Reading a minibinder against pyridoxamine 5'-phosphate oxidase

The target is pyridoxamine 5'-phosphate oxidase: MKDNEKKELILNFIKKHTLAVLSTISSKSKPEAAVIEFSEKNNLELIFDTFKNFRKYNNLKGNNNVAVVIGWDKNITTQYEGIAVEINNRELTEYQKIHITKLPNAEKFLHMAGIKFFKIIPKWIRYSNLNTNPWEIIELSF

The starting binder is: SEKFKKLLVKILKEKKVPESAIKFAKEHSDEIEEVAKEALKGKSFEENKDKVFEVAALFLFSEGILGPKYLK

Folding the sequences together gives this model.
Amino acid sequence: MKDNEKKELILNFIKKHTLAVLSTISSKSKPEAAVIEFSEKNNLELIFDTFKNFRKYNNLKGNNNVAVVIGWDKNITTQYEGIAVEINNRELTEYQKIHITKLPNAEKFLHMAGIKFFKIIPKWIRYSNLNTNPWEIIELSF
Amino acid sequence: SEKFKKLLVKILKEKKVPESAIKFAKEHSDEIEEVAKEALKGKSFEENKDKVFEVAALFLFSEGILGPKYLK
């Protein structure tokens, strides 16, 4: 399977989900995990928001390496590793528009002081569908 | 502040938040107040109860204490 076919398969799966588990690393080098509401770009970047001073925000200030799990039902899951980057430049409006299109209820936070938007840039993704024989395992490195 | 804590509890009860989540919010009310104060840019909490709820709900969701339905 060509890389663009792998990306399209993974993107179609990710589009069907609004919840993911985000793992971050604390200042004491301990993993911390939380559920996030997320959206995506066609290039497989992920988007989420948080208030500054939440645990995930503080962790990301010190270490921007993240692991994400998307989907855990019906024998299908996606493991996603990457770098979380705060969006604080001219791109912000574009990312916010994408995010609110998928998650309209997030609009209420857009203009609250202290709300921060992150993108996650993928480094490695593995899609695993265990419903078939052989299993459908799709891997990408970036 | 104790004034904010009492207001927070009232807001969460009006939104039918479970008592266990309200207990957690009380224990973290200073954190929630700090975020809400910045989010409202110093405006009255009493006049902006919906925004106080939205901040609290996102905090509780982020801590795994509330599900996403409270963000709707």
């Amino acid at each position: 399977m060509k890389d663009n076919e792998k990306k399209e398969l993974i993107l179609n799966f990710i589009k069907k989900h609004t919840l993911a588990v985000l793992s971050t690393i604390s200042s004491k080098s301990k993993p911390e995990a939380a559920v996030i509401e997320f959206s995506e770009k066609n290039n497989l970047e992920l988007i989420f928001d948080t208030f500054k001073n939440f645990r995930k925000y503080n962790n990301l200030k010190g270490n921007n390496n993240v692991a994400v799990v998307i989907g855990w039902d019906k024998n299908i899951t996606t493991q996603y590793e990457g770098i979380a980057v705060e969006i604080n430049n001219r791109e912000l409006t574009e990312y916010q528009k994408i995010h609110i299109t998928k998650l309209p209820n997030a609009e209420k936070f857009l203009h609250m002081a202290g709300i921060k938007f992150f993108k996650i840039i993928p480094k490695w993704i593995r899609y695993s569908n265990l419903n078939t024989n052989p299993w459908e395992i799709i891997e990408l490195s970036f | 502040s104790e004034k904010f804590k009492k207001l927070l509890v009232k807001i969460l009860k009006e939104k039918k938040v479970p008592e266990s989540a309200i207990k957690f919010a009380k224990e973290h009310s200073d954190e929630i107040e700090e975020v809400a104060k910045e989010a409202l840019k110093g405006k009255s909490f009493e006049e902006n109860k919906d925004k106080v709820f939205e901040v609290a709900a996102l905090f509780l969701f982020s801590e795994g204490i509330l599900g996403p339905k409270y963000l709707k």

All structures and binding effects here are computed predictions that only experiments could confirm.

True or false: the binder variant p.Glu38Gln/p.Phe59Asp/p.Phe61Lys would outperform its parent, the starting design. False, it is predicted to bind far more weakly, with no reliable pose. In the parent, Glu38 forms a salt bridge with target Lys52, Phe59 rests on target Phe54, and Phe61 covers target Val35, Ile36 and Glu37. Removing that charge while making both rings into charged groups plausibly undermines the interface.

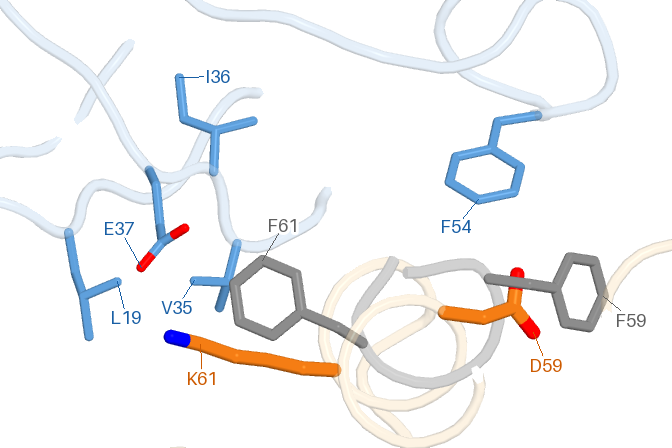
Binder p.Phe61Lys/p.Phe59Asp near target Val35, Ile36, Glu37 and Phe54, with old side chains gray, new ones orange and target residues blue. Here and below, any dashes link polar atoms that lie close in one sampled model; the text counts only contacts that most of the models share.

True or false: p.Glu34Gln/p.Leu58Ile/p.Lys72Leu weakens the binder. True, predicted binding collapses and the pose is uncertain. Binder Leu58 nestles against target Phe51, Phe54 and Phe109, where isoleucine's branch near the backbone may fit poorly. The step also replaces Lys72, which touches target Asn105 and Lys108, so the cause is unsettled.

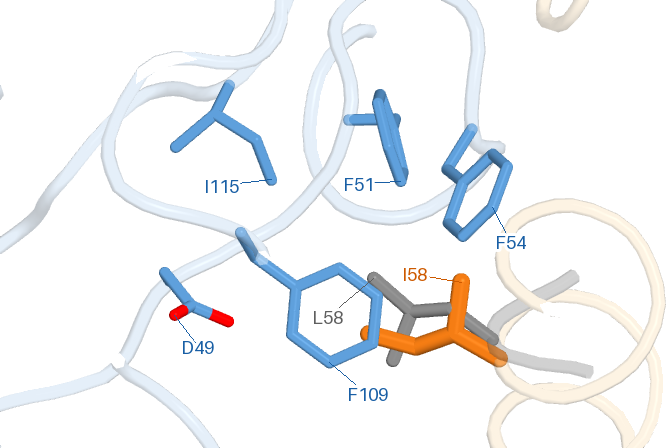
Binder p.Leu58Ile beside target Phe51, Phe54 and Phe109.

If we swap in p.Glu34Ala/p.Lys41Glu/p.Glu54Ala, does the binder hold on any differently? Yes, it is predicted to hold better, and becomes the parent. Binder Ala54 keeps contact with target Lys108 and Phe109 but leaves Met112, perhaps sparing a carboxylate a greasy setting. Glu41 touches target Ala113 as lysine did, and position 34 gives up only a glancing contact. Binder Phe61 also reaches target Leu19.

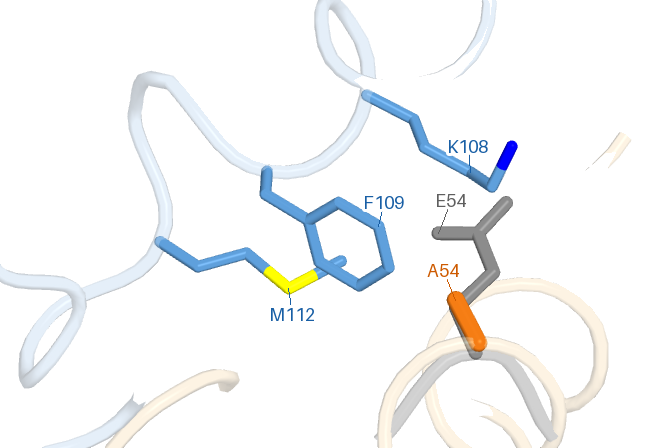
Binder p.Glu54Ala beside target Lys108, Phe109 and Met112.

In which direction does p.Val35Tyr/p.Glu63Tyr/p.Lys72Trp push predicted binding? Steeply downward, leaving no dependable pose. Binder Val35 sits against target Phe51 and Phe54, where a tyrosine may be too large. Tyr63, meanwhile, cannot supply the salt bridge that Glu63 makes with target Arg55.

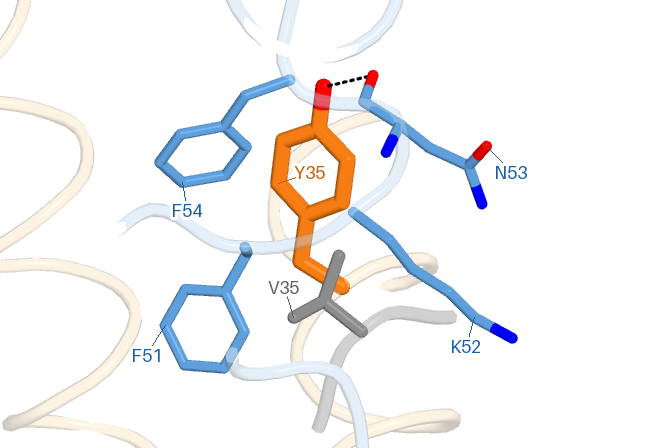
Binder p.Val35Tyr near target Phe51, Asn53 and Phe54.

True or false: p.Glu41Ile/p.Ala54Lys/p.Lys72Trp would outperform the parent. False, it is expected to fall far short, and its placement is unresolved. Binder Ala54 faces target Lys108 and Phe109, so a lysine here could bring like charges together. Trp72 recurs from the previous step, however, and may share the blame.

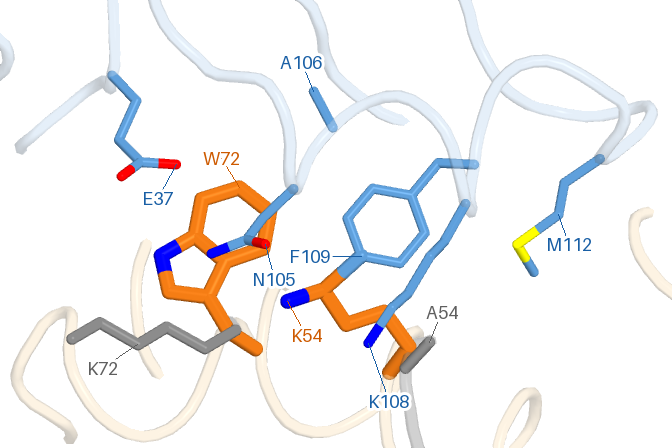
Binder p.Lys72Trp/p.Ala54Lys near target Asn105, Lys108 and Phe109.

True or false: p.Glu38Lys/p.Leu58Ala/p.Phe61Tyr makes a weaker binder. True, much weaker in the prediction. Binder Lys38 puts a positive charge beside target Lys52, replacing attraction with likely repulsion. Ala58 still meets the target's phenylalanines but has less bulk to fill the space. Tyr61 retains target Val35 while losing Leu19, Ile36 and Glu37.

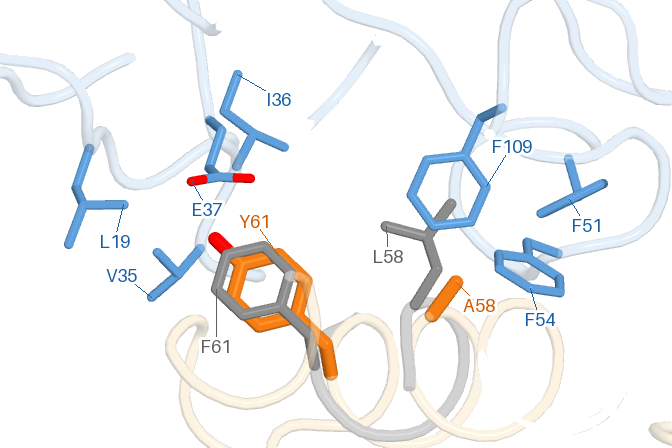
Binder p.Phe61Tyr/p.Leu58Ala near target Leu19, Val35, Phe51, Phe54 and Phe109.

Does swapping in p.Ala54Met/p.Pro68Ile/p.Leu71Tyr change the binder's grip? Yes, the modelled grip loosens greatly. Binder Met54 reaches target Met112, Ile68 moves from target Leu19 to Glu37, and Tyr71 hydrogen-bonds to that glutamate. Elsewhere, binder Glu38, Ala39 and Ser62 lose their packing against target Ala113, Met112 and Phe54, respectively. The larger side chains may win local contacts at the expense of overall fit.

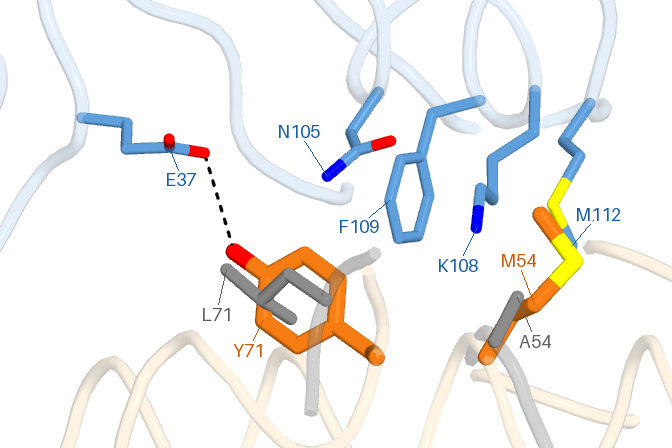
Binder p.Ala54Met/p.Leu71Tyr near target Glu37, Lys108, Phe109 and Met112.

Which way does p.Ser20Gly/p.Leu58Lys/p.Pro68Val move predicted binding? Upward, and these mutations pass into the new parent. Binder Lys58 gives up target Phe54 but keeps Phe51 and Phe109, adds Ile115, and forms a salt bridge with Asp49. Lysine seems well suited because its hydrocarbon stem can lie along the rings while its charged tip finds the acid. Val68 touches target Glu37 as well as Leu19, and Gly20 makes no lasting contact. Their separate contributions are unknown.

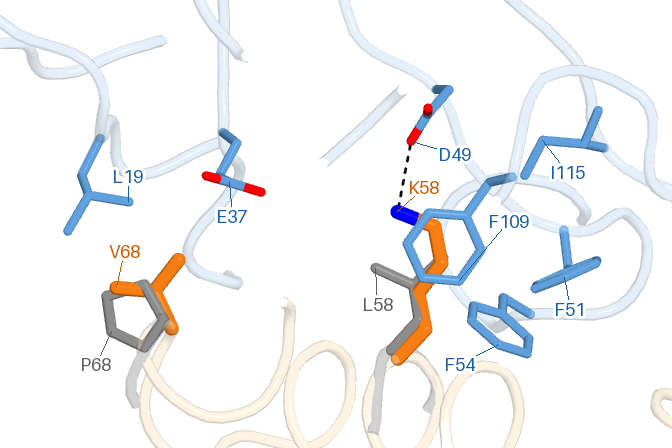
Binder p.Leu58Lys/p.Pro68Val near target Leu19, Glu37, Asp49, Phe51 and Phe109.

True or false: p.Phe59Val/p.Ser62Glu/p.Lys72Arg would outperform this parent. False, it is predicted to underperform. Binder Glu62 and Arg72 form salt bridges with target Lys56 and Glu37, respectively, but Glu62 also crowds the like charge of target Asp49. Val59 offers target Phe54 less surface, and binder Glu63 loses target Arg55. These costs apparently outweigh the new pairings.

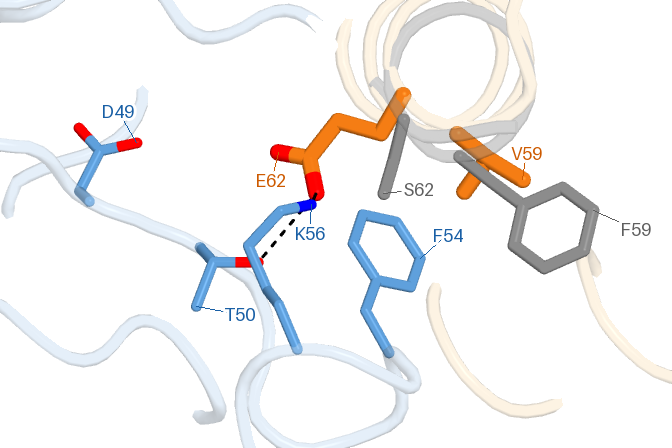
Binder p.Ser62Glu/p.Phe59Val beside target Asp49, Thr50, Phe54 and Lys56.

True or false: p.Ala54Leu/p.Lys58Tyr/p.Glu63Asn weakens the binder. False, predicted binding barely shifts, and the parent stays. Binder Tyr58 hydrogen-bonds to target Asp49 and lies against Phe51, Phe54 and Phe109, echoing lysine's double role. Leu54 adds target Lys108 and Met112, while Asn63 lets go of target Arg55. Gains and losses may cancel.

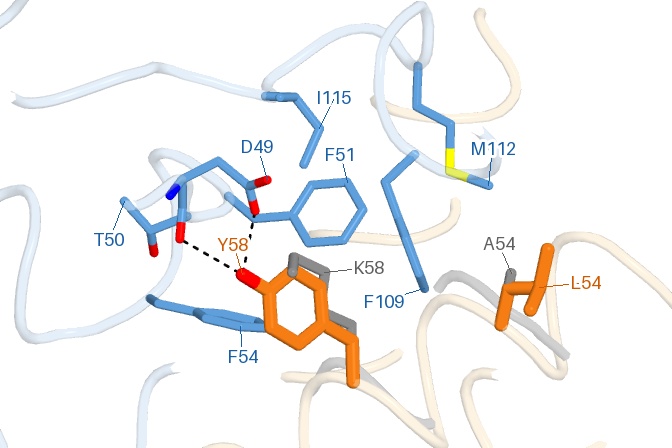
Binder p.Lys58Tyr/p.Ala54Leu near target Asp49, Phe51, Phe109 and Met112.

If we swap in p.Val35Leu/p.Glu38Lys/p.Ser62Asp, does the hold change? Yes, the computed hold is far weaker. Binder Leu35 keeps target Phe51 but loses Phe54, and Lys38 again forfeits the bridge to target Lys52. Asp62 stays against target Phe54, with a backbone hydrogen bond to Lys56, but a charge may sit less comfortably beside that ring than serine does.

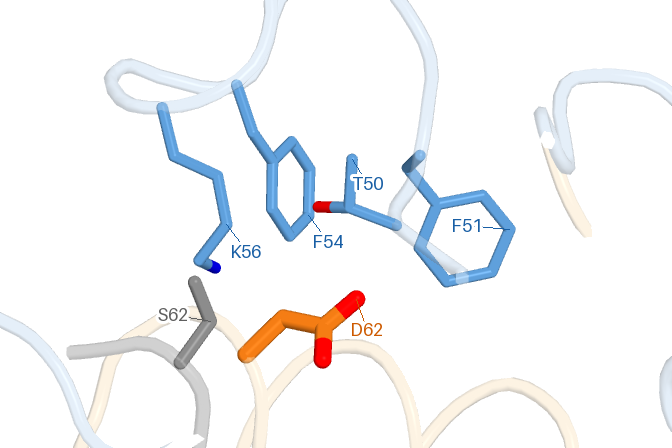
Binder p.Ser62Asp beside target Thr50, Phe54 and Lys56.

Where does p.Lys51Ala/p.Phe61Tyr/p.Ser62Lys send predicted binding? Sharply downward. Binder Ala51 only grazes target Met112, which the longer lysine rested on. Lys62 loses serine's hydrogen bond to target Lys56, and binder Glu63 parts from target Arg55. Tyr61 keeps the parent's partners this time, so its contacts do not explain the drop.

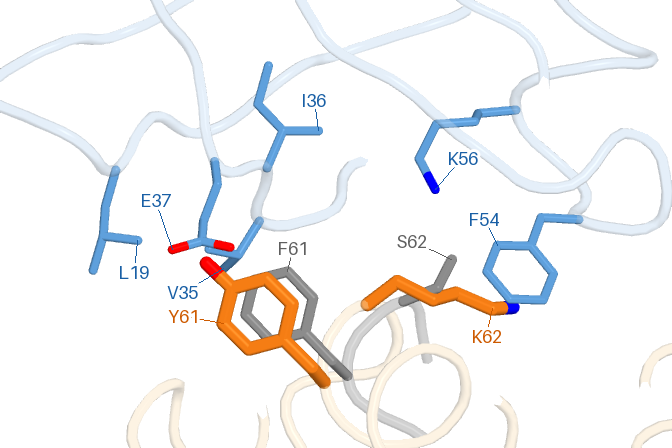
Binder p.Phe61Tyr/p.Ser62Lys near target Val35, Ile36, Glu37, Phe54 and Lys56.

True or false: p.Lys58Tyr/p.Ser62Asp/p.Glu63Pro would beat the parent. False, it is predicted to do far worse, with no trustworthy pose. Binder Tyr58 was tolerated earlier, so suspicion falls more on its companions. Asp62 brings an acid near target Asp49, while Pro63 cannot pair with target Arg55 and may distort the binder's third helix.

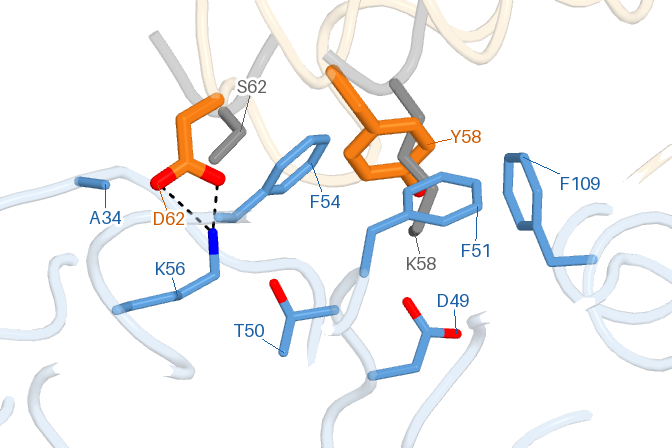
Binder p.Lys58Tyr/p.Ser62Asp near target Asp49, Phe51, Phe54 and Lys56.

True or false: p.Val55Ile/p.Phe59Met/p.Glu63Asp leaves the binder weaker. True, the predicted loss is large. Binder Ile55 adds target Met112 to its contact with Phe51, and Met59 still touches target Phe54, though without a ring. Asp63 keeps its charge yet loses target Arg55, probably because it is shorter. Even conservative mutations can add up to a poor fit.

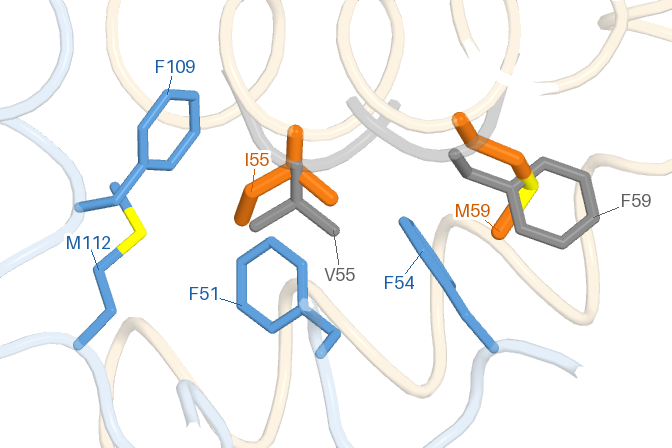
Binder p.Val55Ile/p.Phe59Met beside target Phe51, Phe54 and Met112.

With p.Glu38Val/p.Lys58Met/p.Lys72Trp swapped in, does the binder hold on differently? Yes, it is expected to lose some hold. Binder Met58 packs among the target's phenylalanines but cannot pair with Asp49, and Val38 abandons target Lys52. Trp72 keeps the backbone hydrogen bond to target Lys108 and touches Asn105. Nonpolar packing seems not to repay the lost salt bridges.

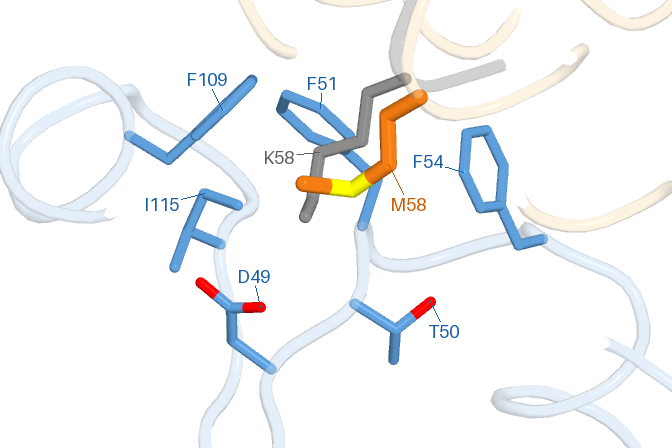
Binder p.Lys58Met among target Asp49, Phe51, Phe54 and Phe109.

In which direction does p.Val35Thr/p.Ser44Asp/p.Gly67Ser push predicted binding? Upward, so this variant replaces the parent. Binder Thr35, about the size of valine, keeps target Phe51 and trades Phe54 for a hydrogen bond to Asn53. Binder Ser62 gains a backbone-to-backbone hydrogen bond with target Val35. Asp44 and Ser67 make no lasting target contact, though they could help by shaping their loops.

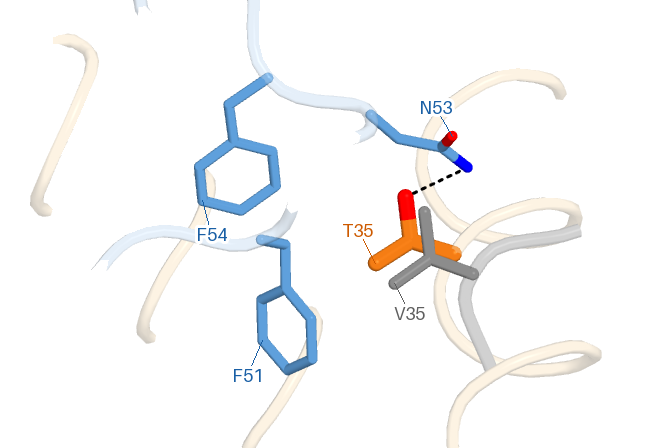
Binder p.Val35Thr beside target Phe51, Asn53 and Phe54.

This last variant is the best overall, with a confidently modelled interface and far better predicted binding than the start. It carries p.Ser20Gly/p.Glu34Ala/p.Val35Thr/p.Lys41Glu/p.Ser44Asp/p.Glu54Ala/p.Leu58Lys/p.Gly67Ser/p.Pro68Val.

Its sequence is: SEKFKKLLVKILKEKKVPEGAIKFAKEHSDEIEATAKEALEGKDFEENKDKVFAVAAKFLFSEGILSVKYLK

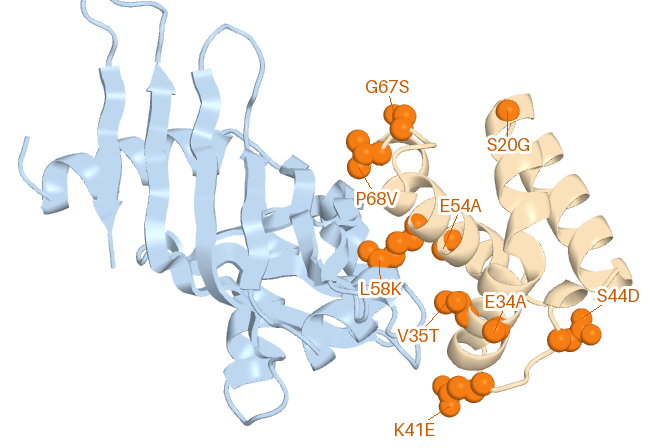
The final complex, with the target pale blue, the binder pale orange and side chains that differ from the start as orange spheres.

What, then, does this target want? Mutations always came in groups, so each preference is an inference. The predictions favor close packing on target Phe51, Phe54 and Phe109, supplied by binder Ala54, Val55 and Phe59 together with a residue at 58, such as lysine, whose nonpolar body ends in a partner for target Asp49. They also favor binder Phe61 and Val68 over the target strands bearing Leu19 and Glu37, and the long Lys51 against target Met112.

Around that core, the predictions favor glutamate at binder 38 for target Lys52 and, less strictly, at 63 for target Arg55. Small hydroxyl side chains suit binder 35 and 62, reaching target Asn53 and Lys56, while the backbone at binder 71 and 72 holds target Lys108. The predictions discourage extra bulk at binder 35, a positive charge at 38, either charge at 62, replacing the phenylalanines at 59 and 61, and tryptophan at 72.